A loop-borne tryptophan, set among acidic side chains, was the landmark of the chosen site on the target, a Rieske (2Fe-2S) iron-sulfur domain protein from Actinomycetes. The binder was a 93-residue minibinder. All structures and binding effects here were predictions drawn from computer-built interfaces, not measurements.

Target: MSDENETATRQEEDRWVTVASMEDLWEGDLQAVAVDGEEVLLVHLESGELRAYQGTCPHQERTLGDSDLDGDLLVCTGHHWEFDARTGNGLNPMGCKLFTYPVRADGEDIQILLPPPGTPRHYRYTATLEPR

Starting binder: SRRRRRYIARFRAIREKYIRIAENTDLPLRDIMDEAIREADRVYPGHRRTMERIRDEVLRSGEPPYTEAQRRWLIRRFLRRVMRHLIEAVKAQ

Co-folded model of the target and the binder:
Amino acid sequence: MSDENETATRQEEDRWVTVASMEDLWEGDLQAVAVDGEEVLLVHLESGELRAYQGTCPHQERTLGDSDLDGDLLVCTGHHWEFDARTGNGLNPMGCKLFTYPVRADGEDIQILLPPPGTPRHYRYTATLEPR
Amino acid sequence: SRRRRRYIARFRAIREKYIRIAENTDLPLRDIMDEAIREADRVYPGHRRTMERIRDEVLRSGEPPYTEAQRRWLIRRFLRRVMRHLIEAVKAQ
């Protein structure tokens, strides 16, 4: 029997997927990519570290792909919500947070750990990004 | 390809160069952007109009004289948008 039938009857585990190339995403830069119908924001910090976040601002779901990145400060161009690019935590306003994907480089490949389909809270959970 | 990688490496070098120029000089930001456009056009011709449009859109965010913070984020926004365009163009070849 095919593995597809067995896989389809259970919740899939998180899986690593290639979403971009290190060749195209340089230190101090960011890029929005589409992954399984969701937008993901990739950030290559000046430190050399990679981060991956939800690609839409939690405020009104504008793309973060047009954001400014100044060192570790990530600023949405819509209503200028500010985030710490190292952690995804809101800075202005405080208490909100960006959904975060594990991310790694495997050679030139940038990979994120994508949760299984059917976990929409991980992609659309903007209503619970309440101030702390 | 080897040719694609060579172009991308040159674009990266141009980005790093003009970020440093903006950080280390008092040259007008528009002049820095114009020189970056000229250098990028020499490396990969055919996209000058698009690069100039990006420059104008970025500079519309404020008016000179720009603060030190504005210089940092405007030059980076400009270069990111330009280099994204050029990389996509090279990959489409």

Binder helices 1 and 4 met the target's W26 through R12, R15, M83 and I87, while basic side chains paired with the surrounding carboxylates. Each round altered the template, the best design up to that point.

## Round 1: positions 5 and 68

It seemed that R to K at position 5, with E to P at position 68, left predicted affinity higher. Both residues at 5, in helix 1, merely grazed the target's E23, and neither at 68, in helix 4, made lasting contact. Binder R84 stopped packing against Q31. The contacts did not explain the gain, but the pair entered the template.

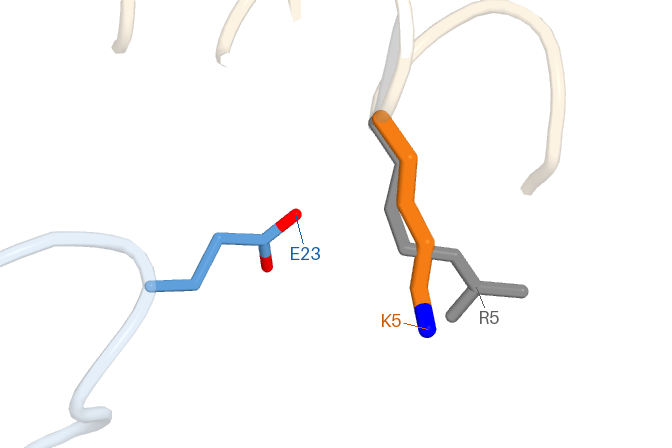
R to K at position 5 near target E23, with the old side chain gray, the new orange and the target blue. Throughout, dashed lines are the polar contacts of just the one model drawn; the text counts only contacts that most of the models share.

## Round 2: position 82

In silico, V to A at position 82 lowered affinity. Neither side chain held a target contact. Binder R84 gained a hydrogen bond to the D24 backbone, but R80 lost its salt bridge to D29, suggesting an indirect effect on helix 4. Valine stayed.

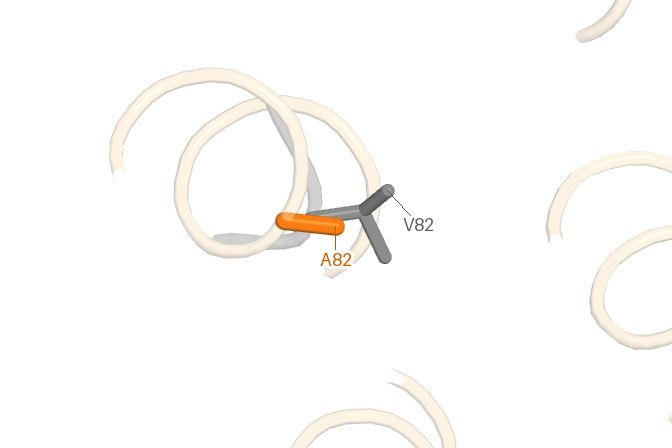
V to A at position 82, with no target residue near enough to draw.

## Round 3: position 8

I to V at position 8 was predicted to reduce affinity. Both residues packed against the target's E23, so valine, one carbon smaller, perhaps fitted less snugly. Isoleucine was retained.

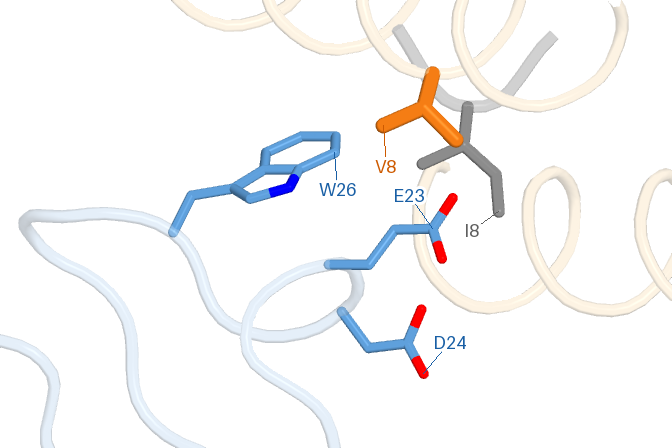
I to V at position 8, with target E23, D24 and W26.

## Round 4: position 73

Carrying W to R at position 73, the design was probably a stronger binder in the model. Tryptophan had packed against the target's D68 and D70 and hydrogen-bonded to D70. Arginine kept the packing and formed a salt bridge to D70, a plausible advantage on this acidic strand. It joined the template.

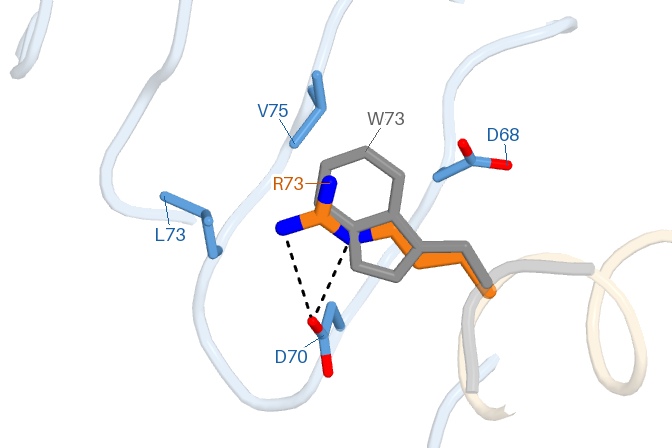
W to R at position 73, with target D68, D70, L73 and V75.

## Round 5: positions 77 and 91

With R to Y at position 77 and K to H at position 91, the binder was expected to hold the target less well. Y77 traded a salt bridge to D68 for packing and a hydrogen bond to the D66 backbone. H91 likewise packed against and hydrogen-bonded to D24 instead of pairing charges. Several other contacts rearranged, but the lost charges were a plausible cause. Neither substitution was kept.

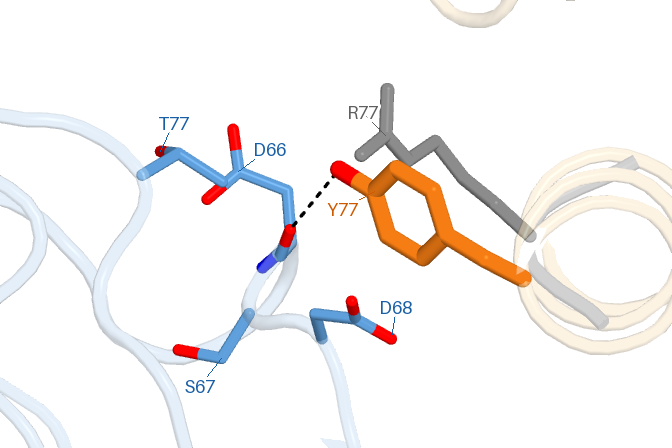
R to Y at position 77, with target D66, S67, D68 and T77.

## Round 6: positions 73 and 80

For R to H at position 73 with R to Y at position 80, computed affinity fell sharply. R73 had paired with the target's D70, while R80 had packed against D29 and L30, paired with D29 and hydrogen-bonded to the S67 backbone. The variant could not be placed reliably, leaving its contacts unknown. The template stood.

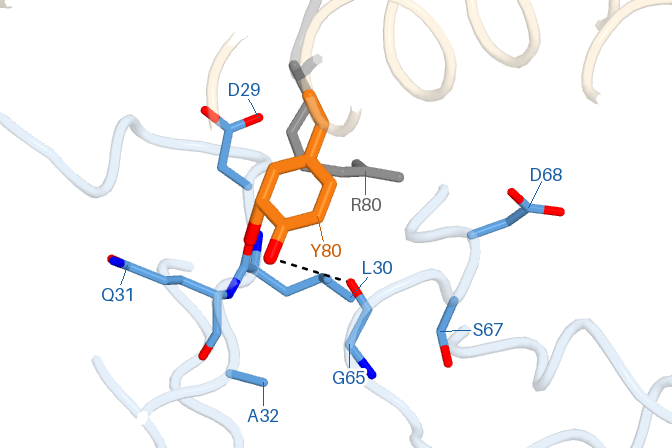
R to Y at position 80, with target D29 to A32, G65, S67 and D68.

## Round 7: positions 81 and 91

R to Y at position 81, with K to R at position 91, appeared to leave modelled affinity higher. Y81 hydrogen-bonded to the target's D66, where arginine had found no stable partner. R91 paired with both E23 and D24, whereas lysine had reached only D24, a difference consistent with arginine's broader charged group. Binder R76 also gained a hydrogen bond to the G28 backbone. Both substitutions were carried forward.

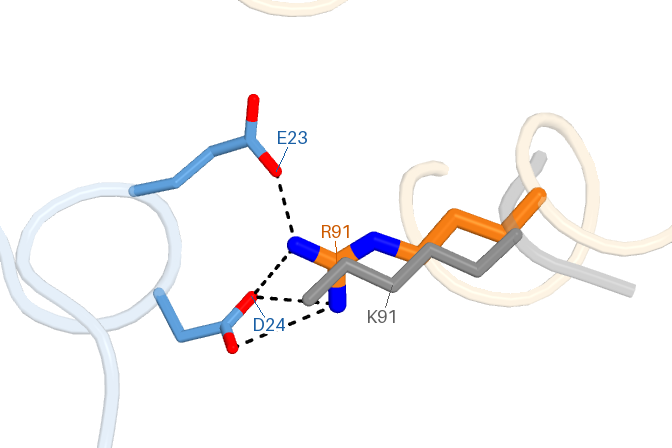
K to R at position 91, with target E23 and D24.

## Round 8: positions 11 and 12

In silico, F to I at position 11 with R to K at position 12 lowered affinity greatly. Position 11 still brushed the target's W26 and position 12 still packed against it, so the contacts offered no explanation. The pair was discarded.

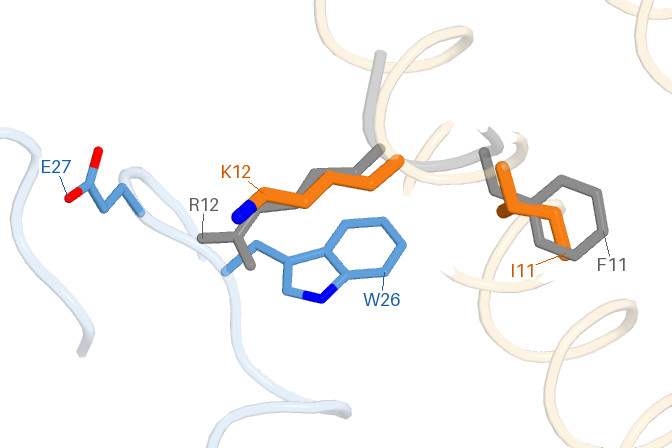
F to I at position 11 and R to K at position 12, with target W26 and E27.

## Round 9: position 81

Y to V at position 81 was predicted to reduce affinity. Short and lacking a hydroxyl, valine lost the hydrogen bond to the target's D66, which suggested that this bond helped. Tyrosine stayed.

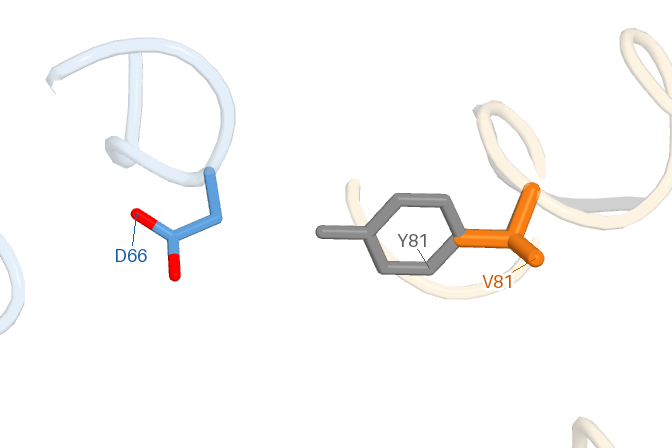
Y to V at position 81, with target D66.

## Round 10: positions 15 and 73

Carrying R to F at position 15 and R to I at position 73, the design was probably a far weaker binder, as modelled. F15 still packed against the target's W26 but lost the hydrogen bonds to the E27 and G28 backbone. I73 touched D68 but gave up D70. Binder K5 gained a salt bridge to E23, and R76 lost its G28 bond. The template was unchanged.

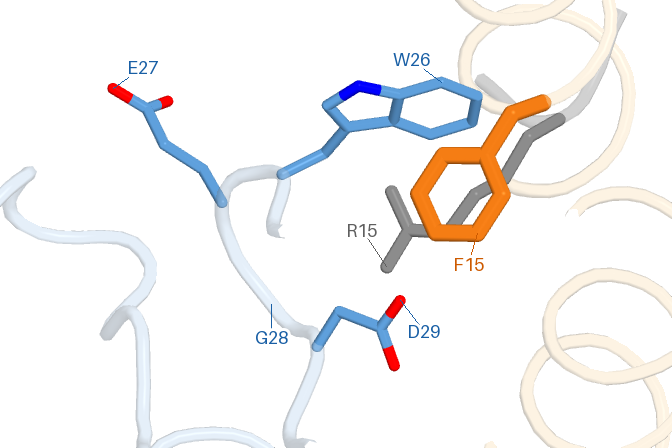
R to F at position 15, with target W26 to D29.

## Round 11: position 15

With R to F at position 15 alone, the binder was expected to hold the target far less well. Phenylalanine packed against the target's W26 and D29, but its ring could not replace arginine's backbone hydrogen bonds, and binder R76 again lost G28. This substitution sufficed for a large predicted loss, leaving the earlier cost of I73 uncertain. Arginine stayed.

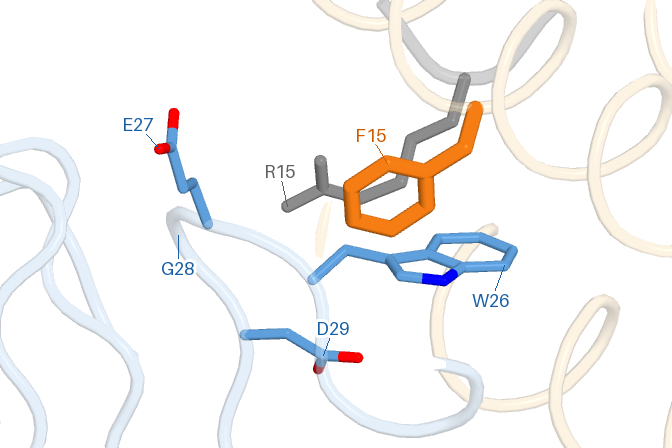
R to F at position 15 on its own, with target W26 to D29.

## Round 12: positions 4 and 12

For R to P at position 4 with R to K at position 12, computed affinity was about level. Proline gave up only a glancing contact with the target's E23, which binder K5 now paired with, and K12 packed against W26 as arginine had. Lysine thus seemed tolerable, pointing to I11 as the likelier liability in round 8. Neither substitution was adopted.

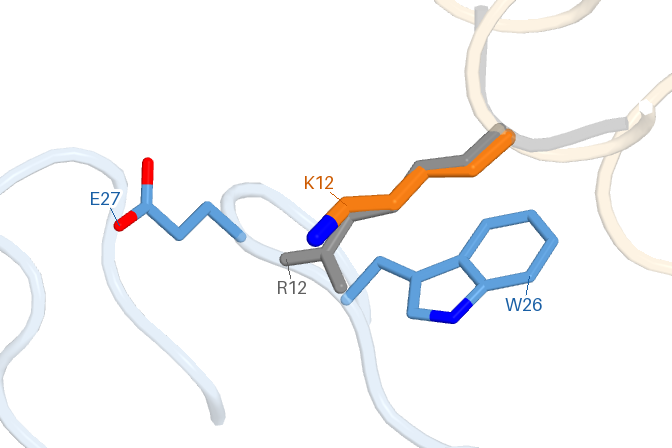
R to K at position 12, with target W26 and E27.

## Round 13: positions 73 and 80

R to N at position 73, with R to E at position 80, seemed to leave predicted affinity far lower. No dependable binding arrangement emerged. Both arginines had formed salt bridges, and glutamate would probably be repelled by the target's D29, although the two effects were not separated. The template stood.

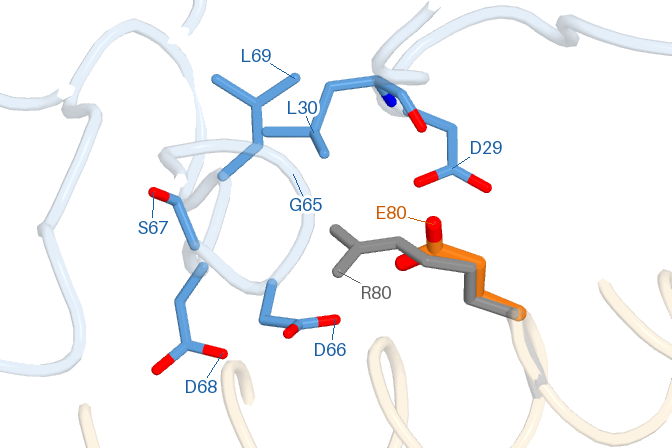
R to E at position 80, overlaid on the earlier pose, with target D29, L30 and G65 to L69.

## Round 14: positions 80 and 84

In silico, R to A at position 80 with R to L at position 84 lowered affinity steeply, and the variant's placement was uncertain. Neither side chain could supply R80's polar links to the target's D29 and S67, or R84's hydrogen bond to the L30 backbone. Both arginines stayed.

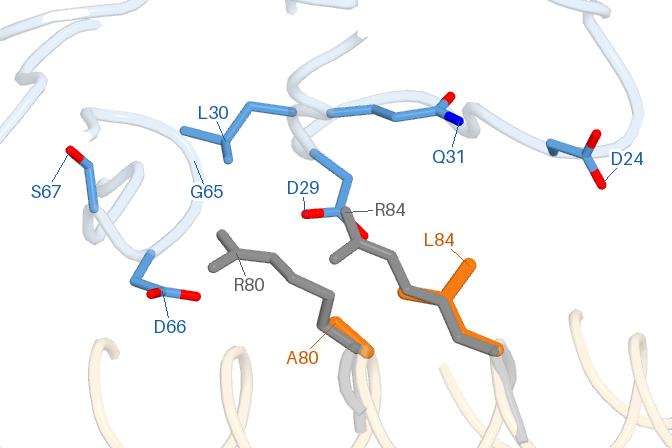
R to A at position 80 and R to L at position 84, overlaid on the earlier pose, with target D24, D29 to Q31 and G65 to S67.

## Round 15: positions 72 and 91

R to F at position 72, with R to Q at position 91, was predicted to reduce affinity greatly. F72 only packed against the target's D70, and Q91 only hydrogen-bonded to D24, so three salt bridges vanished, a likely cause. Binder R73, R76 and R84 also lost contacts. The pair was dropped.

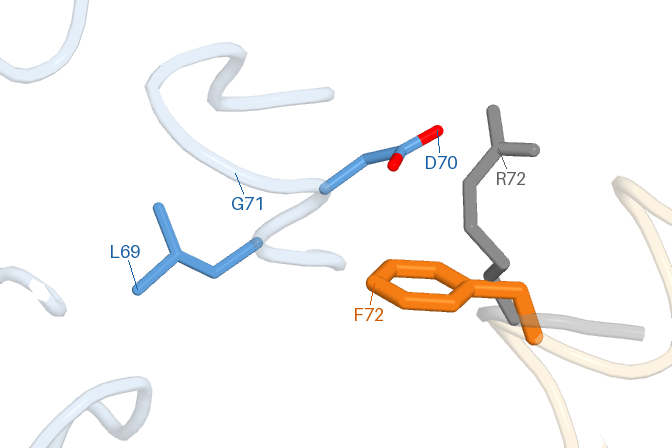
R to F at position 72, with target L69, D70 and G71.

## Round 16: position 11

Carrying F to N at position 11, the design was probably a weaker binder in the model. Both residues only skimmed the target's W26, though binder R76 lost its G28 bond. Since isoleucine had also accompanied a loss, the aromatic ring may have supported the binder's own packing. Phenylalanine stayed.

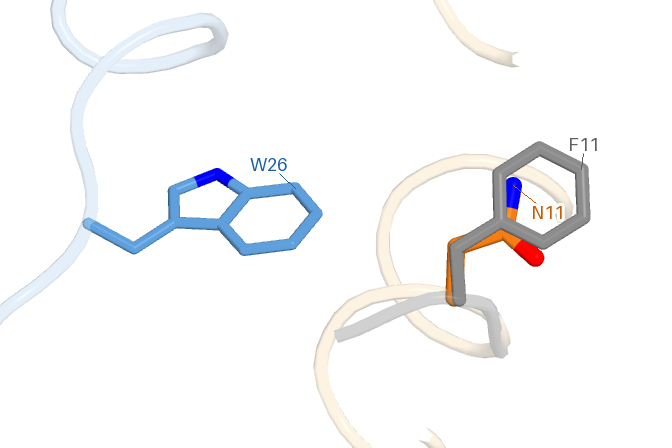
F to N at position 11, with target W26.

## What the predictions favored

The best design came from round 7. It carried K5, P68, R73, Y81 and R91, and was predicted, with a confidently modelled interface, to bind far better than the start.

Final binder: SRRRKRYIARFRAIREKYIRIAENTDLPLRDIMDEAIREADRVYPGHRRTMERIRDEVLRSGEPPYTPAQRRRLIRRFLRYVMRHLIEAVRAQ

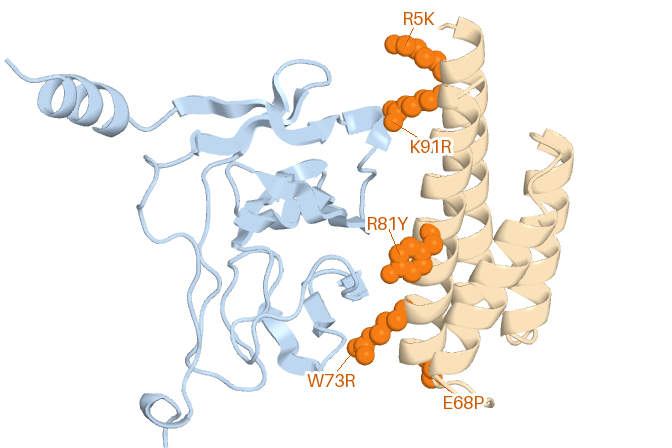
The final complex, with the target pale blue, the binder pale orange and substituted side chains as orange spheres.

The predictions favored long, positive side chains on helix 4: R72 and R73 for the target's D70, R76 for E46, R77 for D68, R80 for D29, and R91 for E23 and D24. Hydrogen-bond donors completed the polar interface, with binder R15 reaching the E27 and G28 backbone, R84 the L30 backbone, and Y81 reaching D66. The target's W26 was covered by binder R15, M83, I87 and either arginine or lysine at 12.

They disfavored replacing R15 with phenylalanine, neutralizing the salt-bridging residues, and shrinking I8, F11, Y81 or V82. Every variant lacking R80 lost a reliable placement, though each carried a second substitution. Above all, the models favored positive charge placed where it could reach a target carboxylate or backbone oxygen.